The starting design is a nanobody modelled against a largely helical patch of holo-[acyl-carrier-protein] synthase from Synergistota.

Target sequence: MIIGVGVDMCSIARMRGKIGVPGFLERVFVEEELEYAMGRHDPAQSLAASFAAREAVAKAFGIGLARMGFKGAWVRRTSSGPVVCLDDKMVKYGEGIGLRSVHLSITHEGGMALAFVVLEGDG

Starting nanobody: EVQLVESGGGLVQPGGSLTLSCAASGFTFSLYFMAWYRQAPGKKRELVAFITKSGKISYMDSVKGRFTISRDNAKNSVYLQMNSLRAEDTAVYYCAAINSSGNLGSWGQGTLVTVSS

Modelled complex:
């Protein structure tokens, strides 16, 4: 059953400005996200999607990003598409609410990155 | 103690070239992403070039094709080759060591690049 849904958008242009802020990249993103994004033509596009995904995950769990933390969830890019990874704290939280799977879809349009997250579980 | 020491700045004419160097010590260099930032008078500091631990590279749009970042893990050094320099490239250039676990970034004192005819 669906036990949570979250959606969020992040401006690519605003993210591009944030990349230049000292300390921002290392505070917000995990190394695998930076490794992926910095190999792309426009790193800001990938990072905006990763940021939107964090917000969408937090909304789907029904908690705020501040409580989840920037590194409570991150995006792994695989040959089959992007997937959500959770830290140990968030894995334990998910077990407590019957979580089985986290589903993620990402799209880009009109200068925005959009992330949609569905939590599937046994409710 | 962590140290980053930039060098190679100077006065150069438009169209000229400079190589910036950054010598690092006090940490395991190969475990860090490295970056060059710059700050022109009255402007915010901006990311110029980024190189990951695995050697993936990103540049700001205005320097693509003119600047090249590289790293030498054996010498604990990162470099910025700057070609076809323009007046807009005038700034203090800073080397930075970046990882996802650091709360405080490590920064050098900077090296001044002035592009003027």
């Amino acid at each position: 059953m669906i036990i949570g849904v979250g959606v969020d958008m992040c401006s690519i242009a605003r993210m591009r400005g944030k990349i230049g802020v000292p300390g921002f990249l290392e505070r917000v993103f995990v190394e695998e996200e930076l490794e992926y994004a910095m190999g792309r033509h426009d790193p800001a596009q990938s990072l905006a999607a990763s940021f939107a995904a964090r917000e969408a995950v937090a909304k789907a769990f029904g908690i705020g990003l501040a409580r989840m933390g920037f590194k409570g969830a991150w995006v792994r890019r695989t040959s089959s598409g992007p997937v959500v990874c959770l830290d140990d704290k968030m894995v334990k939280y998910g077990e407590g609410i019957g979580l089985r799977s986290v589903h993620l879809s990402i799209t880009h349009e009109g200068g925005m990155a959009l992330a949609f997250v569905v939590l599937e579980g046994d409710g | 103690e962590v140290q980053l020491v930039e060098s190679g700045g100077g006065l150069v004419q438009p169209g000229g070239s400079l190589t910036l160097s950054c010598a690092a010590s006090g940490f395991t260099f190969s475990l860090y992403f490295m970056a060059w930032y710059r700050q022109a008078p009255g402007k915010k500091r901006e990311l110029v070039a980024f190189i990951t631990k695995s050697g993936k590279i990103s540049y700001m749009d205005s320097v693509k094709g003119r600047f090249t970042i590289s790293r030498d893990n054996a010498k604990n050094s990162v470099y910025l080759q700057m070609n076809s320099l323009r007046a807009e490239d005038t700034a203090v250039y800073y080397c930075a060591a970046i990882n996802s676990s650091g709360n405080l970034g490590s920064w050098g004192q900077g090296t001044l690049v002035t592009v003027s005819s």

Residues are numbered sequentially along each chain, not by an antibody scheme. Every structure and binding outcome here comes from prediction, and none has been measured.

The binder's CDR2 lies along target Glu31, Glu35, Met38 and Gly39, with Phe33 of CDR1 beside it. CDR3 reaches target Glu26, Val30, Glu31 and Lys71. The framework also takes part, with Leu47, Tyr37 and Trp107 resting against target Ile19, Gly20 and Pro22, respectively. Each candidate is built on the best design so far, called the baseline, and compared with it.

## Candidate 1: F50M

Binder Phe50, in CDR2, rests against target Leu25 and Met38. With methionine in its place, computed binding goes down sharply, and the baseline stands. The model finds no reliable placement for this binder, so new contacts cannot be read. A flexible chain may fill this hydrophobic spot less well than a flat ring.

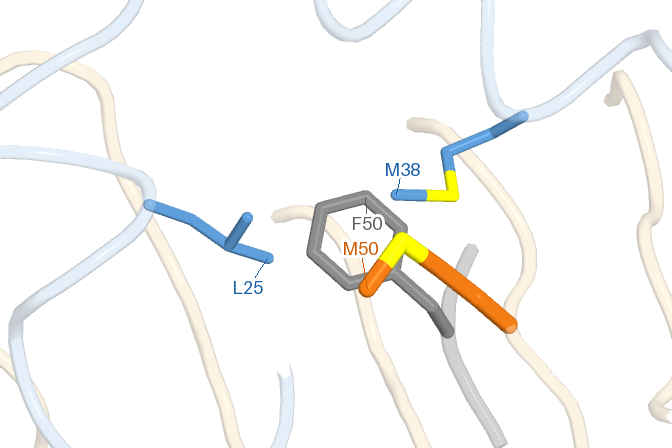
F50M beside target Leu25 and Met38, with the old side chain in gray, the new one in orange and target residues in blue. The close-ups each come from a single predicted structure, whose polar contacts are dashed; only those that persist from model to model count as bonds in the text.

## Candidate 2: F50W

Tryptophan puts a larger ring where binder Phe50 meets target Leu25 and Met38. The replacement is predicted to be damaging, so Phe50 stays. Again the pose is too uncertain to interpret. Taken with methionine, this suggests that the site favors the size and shape of phenylalanine.

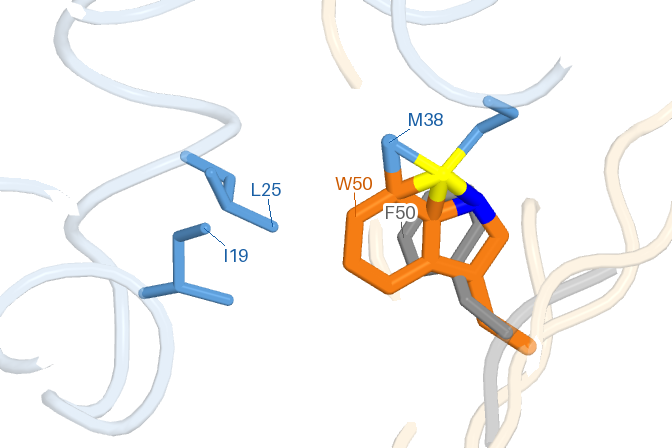
F50W with target Ile19, Leu25 and Met38.

## Candidate 3: S54A

Alanine removes the hydroxyl of CDR2 Ser54, a residue that hydrogen-bonds to target Glu35. The change is predicted to be neutral and is not carried forward. Ala54 bonds to the same glutamate through its backbone, which may make the hydroxyl dispensable.

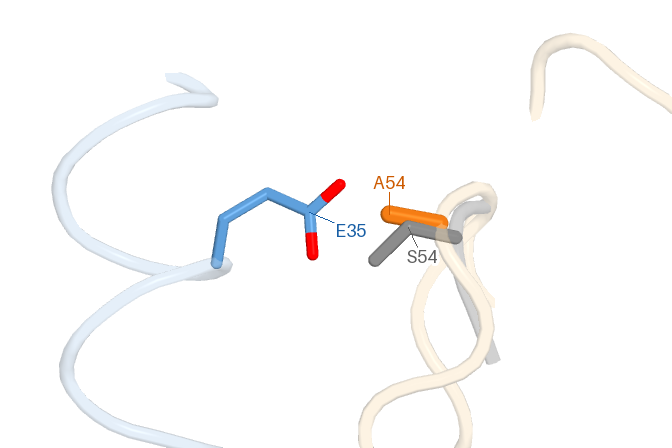
S54A next to target Glu35.

## Candidate 4: L104K

Leu104 in CDR3, which only grazes target Glu26, becomes lysine. By the model, this candidate is far more likely to bind, and it becomes the baseline.

Lys104 also makes only glancing contact with that glutamate. Elsewhere, binder Ser100 gains hydrogen bonds to the target's Phe29 backbone and Lys71, and binder Asn103 also bonds to Lys71, while binder Phe50 loses contact with target Leu25. A positive charge near an acidic residue plausibly suits this edge better than a hydrophobic group does, and may help CDR3 settle.

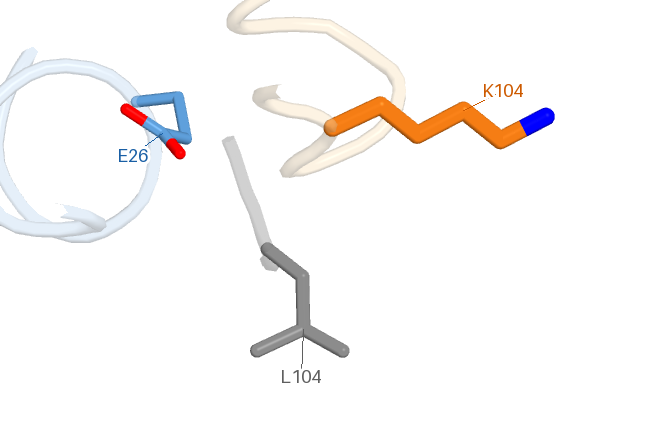
L104K near target Glu26, with the old binder overlaid on the new pose.

## Candidate 5: S54R

A long, positive arginine replaces binder Ser54, a hydrogen-bond partner of target Glu35. Computed binding stays about level, and serine is retained. Arg54 lies against the glutamate without forming a salt bridge, so the position appears to have room for bulk but offers no evident reward for charge.

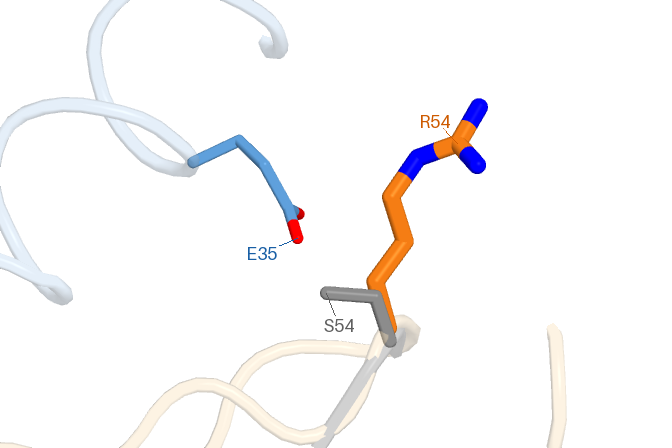
S54R alongside target Glu35.

## Candidate 6: I57T and G105A

Ile57 in CDR2, in light contact with target Met38, becomes threonine. Gly105 in CDR3, whose backbone hydrogen-bonds to target Glu26, becomes alanine. The pair is predicted to be beneficial, and both join L104K in the baseline.

Thr57 brushes target Met38 and Gly39, and Ala105 only skims Glu26. Binder Tyr37 leaves target Ile19 and Gly20 for Pro22, which binder Arg45 now meets too. Binder Phe33 gains packing with target Glu35 as binder Lys56 loses it. A small reseating of the nanobody may explain the gain, but neither replacement can be credited alone.

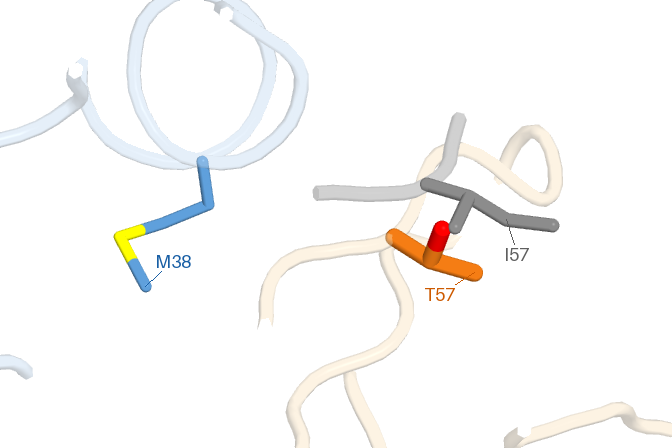
I57T beside target Met38.

## Candidate 7: T52S

Thr52 in CDR2 hydrogen-bonds to target Glu35 and nestles against both Glu35 and Met38. Serine keeps the hydroxyl but drops the methyl group. This is expected to hurt badly, and threonine stays.

Ser52 keeps the hydrogen bond but loses the packing. The backbone bonds from binder Lys53 and Ser54 to target Glu35 also disappear, as does the bond from binder Ser58 to target Met38. The methyl probably helps hold this whole stretch of CDR2 against the helix.

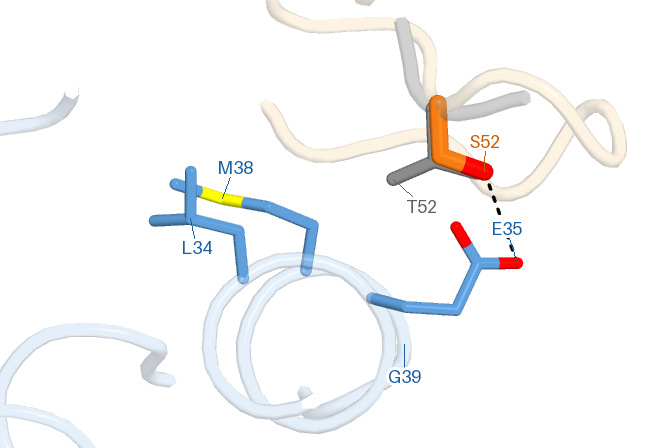
T52S among target Leu34, Glu35, Met38 and Gly39.

## Candidate 8: F33Y and S100T

Binder Phe33, lying across target Glu31, Leu34 and Glu35, becomes tyrosine. CDR3 Ser100, which contacts target Glu31 and hydrogen-bonds to Lys71 and the Phe29 backbone, becomes threonine. Computed binding falls steeply, and neither is kept.

Tyr33 hydrogen-bonds to target Glu35 and the Glu31 backbone. Thr100 also bonds to that backbone and touches target Glu26 and Leu34, but loses serine's side-chain bonds to Phe29 and Lys71. The new bonds may not repay the disturbance, though either replacement could be responsible.

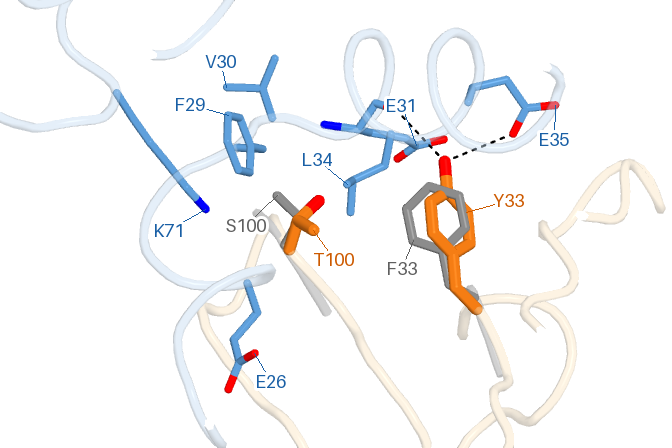
F33Y and S100T with target Glu26, Phe29, Glu31, Leu34, Glu35 and Lys71.

## Candidate 9: S58V

Ser58 in CDR2 touches target Met38 and hydrogen-bonds to its backbone. With valine here, the model rates the nanobody less likely to bind, so the baseline holds. Val58 contacts target Met38 and Pro43 but has no hydroxyl, and binder Ser54 loses its backbone bond to target Glu35. Hydrophobic contact seems a poor trade for those polar links.

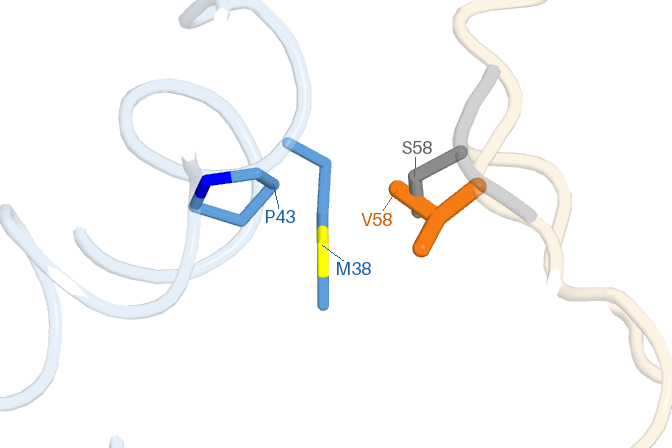
S58V with target Met38 and Pro43.

## Candidate 10: T57V

Binder Thr57, at the fringe of target Met38 and Gly39, changes to the similarly shaped but nonpolar valine. The replacement is predicted to be tolerated, without gain, and Thr57 remains. Val57 makes the same faint contacts, although binder Ser54 loses its backbone bond to target Glu35. The threonine hydroxyl appears to matter little.

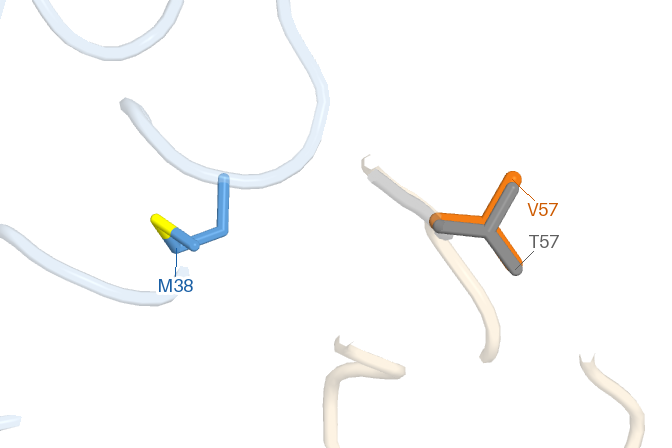
T57V near target Met38.

## Candidate 11: S54P

In this baseline, binder Ser54 bonds to target Glu35 through both side chain and backbone. Proline here is predicted to be deleterious and is set aside. Pro54 merely leans on the glutamate, and binder Thr52 and Lys53 lose their hydrogen bonds to it. Unlike alanine and arginine, proline lacks a backbone NH and restricts the chain, which probably distorts the turn.

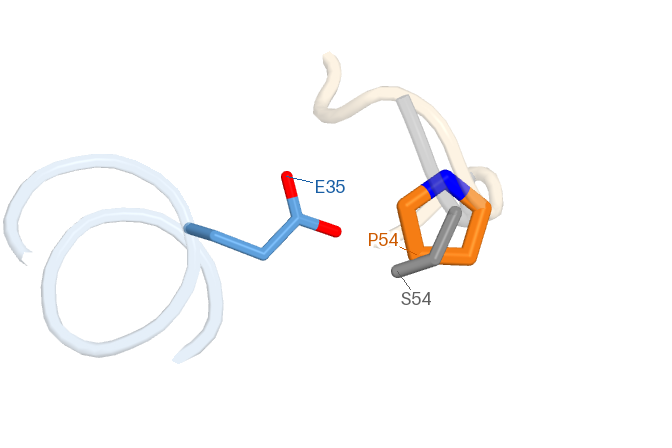
S54P beside target Glu35.

## Candidate 12: F33Y and T52V

Tyrosine replaces binder Phe33 over target Glu31, Leu34 and Glu35, while valine replaces binder Thr52, which bonds to Glu35 and contacts Met38. Together they make binding much less likely, by the model, and both are dropped. No dependable pose emerges. Losing the threonine hydroxyl is one plausible cause, and F33Y, shared with candidate 8, is another, but neither is tested alone.

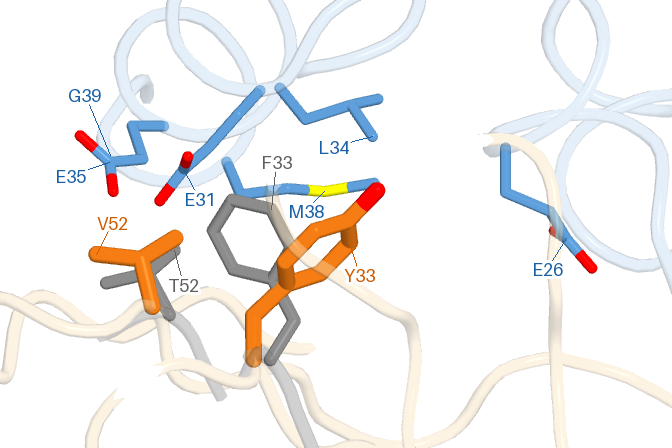
F33Y and T52V with target Glu31, Leu34, Glu35 and Met38.

## Candidate 13: G102K

Gly102 in CDR3 has no lasting contact with the target. Replacing it with lysine is predicted to be advantageous, and G102K enters the baseline. Lys102 finds no stable partner either, so contacts do not explain the result. Longer-range attraction to this glutamate-rich surface is one possibility, and a less flexible loop is another.

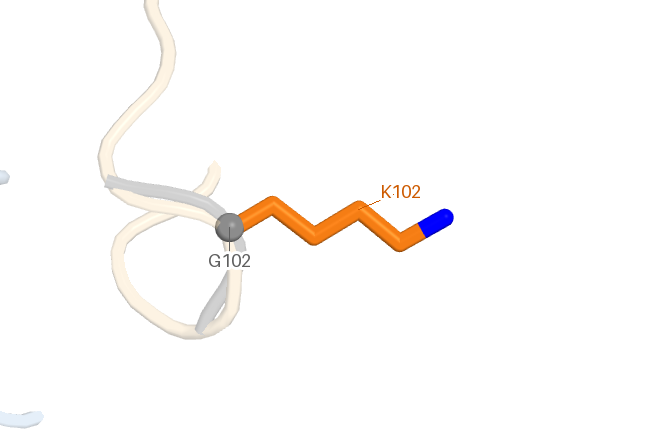
G102K, with no target residue near enough to be drawn.

## Candidate 14: K104H

Histidine takes over from binder Lys104, which sits just within reach of target Glu26. Computed binding goes down, so lysine stays. His104 makes the same marginal contact. Histidine is mostly uncharged at neutral pH, so a preference for positive charge would account for lysine ranking above both it and leucine.

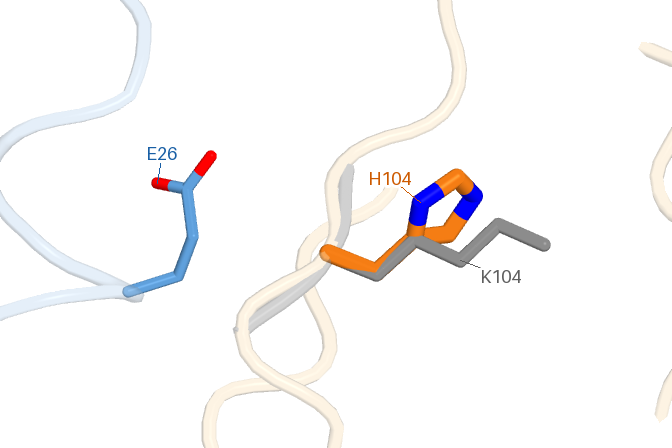
K104H near target Glu26.

## Candidate 15: F33V

The ring of binder Phe33, spanning target Glu31, Leu34 and Glu35, is exchanged for a small branched valine. The prediction is strongly deleterious, and the baseline is unchanged.

Val33 scarcely reaches target Glu31. Binder Lys53 loses its salt bridge to that residue, and both it and binder Ser54 lose backbone bonds to target Glu35. The ring likely covers the helix surface while also supporting the neighboring CDR2.

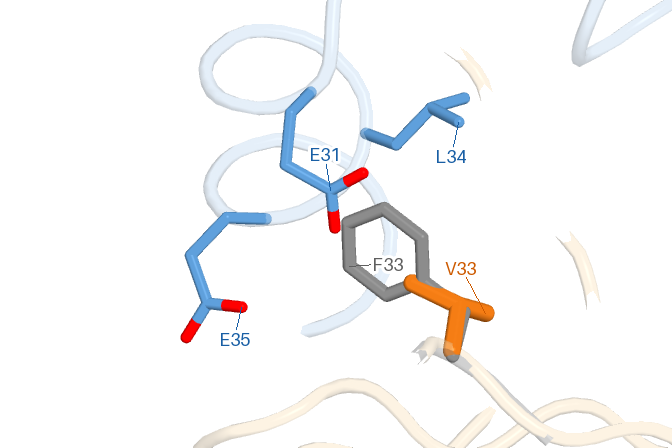
F33V facing target Glu31, Leu34 and Glu35.

## Candidate 16: K53H

Lys53 in CDR2 forms a salt bridge with target Glu31 and a backbone hydrogen bond to Glu35. Histidine here is expected to hurt and is not adopted. His53 only brushes the two glutamates. Binder Ser54 and Ser58 also lose hydrogen bonds, although binder Lys56 gains one to the target's Glu35 backbone. Lysine's reach and charge probably both count.

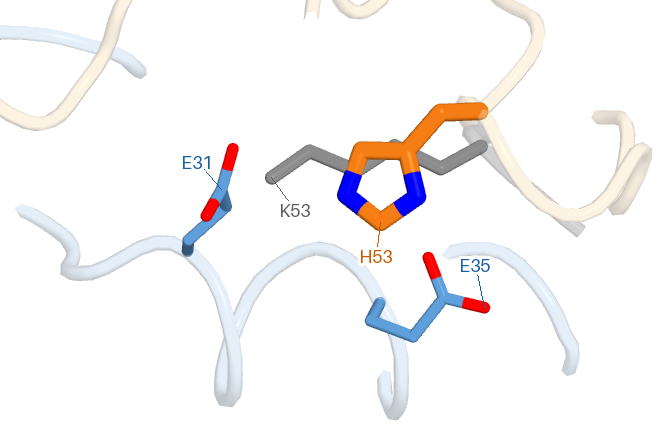
K53H with target Glu31 and Glu35.

## Candidate 17: S100R

Binder Ser100 now sits against target Glu26 and Glu31. Its hydroxyl bonds to target Lys71 and the Phe29 backbone, and its own backbone bonds to Glu31 and Lys71. With arginine here, computed binding drops a long way, and serine stays.

Arg100 forms a salt bridge with target Glu31 but gives up those hydrogen bonds, and binder Thr52 loses contact with target Met38. The side chain seems too large for this niche, despite its complementary charge.

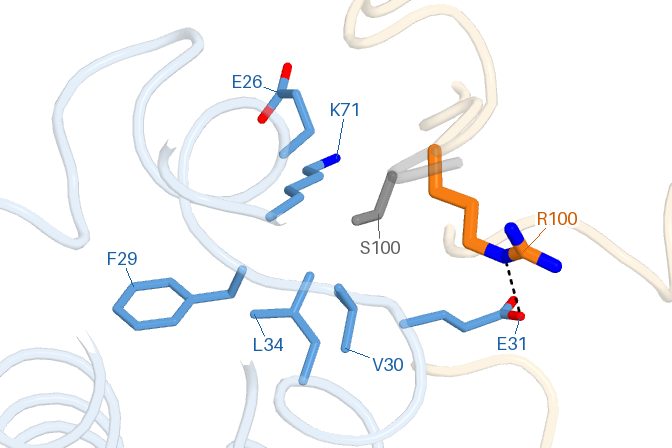
S100R amid target Glu26, Phe29, Val30, Glu31, Leu34 and Lys71.

## Candidate 18: N103Y

Asn103 in CDR3, which lies against target Arg27 and hydrogen-bonds to Lys71, becomes tyrosine. The candidate is less likely to bind, by the model, and is passed over. Tyr103 touches both target residues but makes no hydrogen bond, suggesting that the polar link is worth more than added surface.

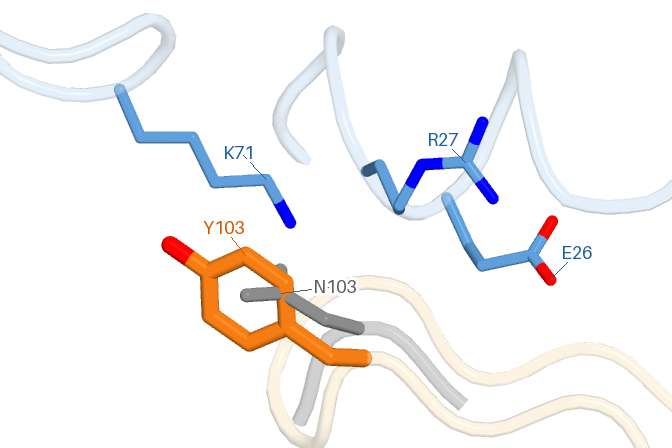
N103Y with target Glu26, Arg27 and Lys71.

## Candidate 19: S100Q

Glutamine offers a longer, neutral side chain where binder Ser100 meets target Glu26, Phe29, Glu31 and Lys71. It is predicted to be severely damaging, so Ser100 is retained.

Gln100 still bonds to the target's Phe29 backbone and, through its own backbone, to Lys71. It loses the side-chain bond to Lys71 and the backbone bond to Glu31, while binder Ser101 and Ser58 lose bonds to target Glu31 and Met38, respectively. As with arginine, extra bulk probably upsets a closely fitted network.

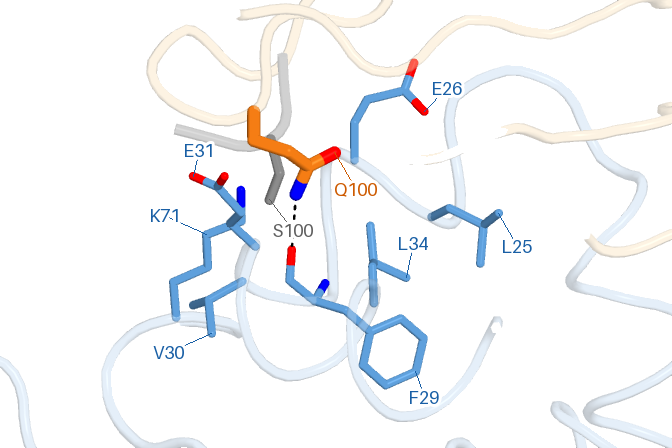
S100Q surrounded by target Leu25, Glu26, Phe29, Glu31 and Lys71.

## What the target asks of a binder

The best design of the series carries I57T, G102K, L104K and G105A. By the model it is far more likely to bind than the starting design, and its interface is predicted with confidence.

Final nanobody: EVQLVESGGGLVQPGGSLTLSCAASGFTFSLYFMAWYRQAPGKKRELVAFITKSGKTSYMDSVKGRFTISRDNAKNSVYLQMNSLRAEDTAVYYCAAINSSKNKASWGQGTLVTVSS

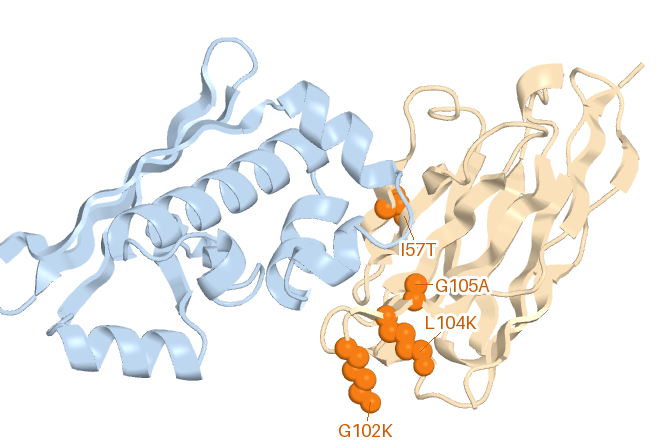
The final complex, with the target in pale blue, the binder in pale orange and side chains that differ from the start as orange spheres.

The predictions favor a close fit to the target helix bearing Glu31, Leu34, Glu35 and Met38. On the binder, that means phenylalanine at 33 and 50 for packing, threonine at 52 for both methyl and hydroxyl, lysine at 53 for the salt bridge, and serine at 58 to bond with the target backbone. In CDR3, they favor small, polar Ser100 for target Phe29 and Lys71, supported by binder Asn103. Framework contacts with target Ile19, Gly20 and Pro22 complete the modelled interface.

At the binder's periphery, lysine is favored at 102 and 104 despite little or no direct contact. Position 57 accepts threonine or valine, with Ala105 assessed only alongside them, and position 54 accepts serine, alanine or arginine. The predictions argue against proline at 54, bulk at 100, a small side chain at 33, methionine or tryptophan at 50, and trading the hydrogen bonds at 58 or 103 for more packing.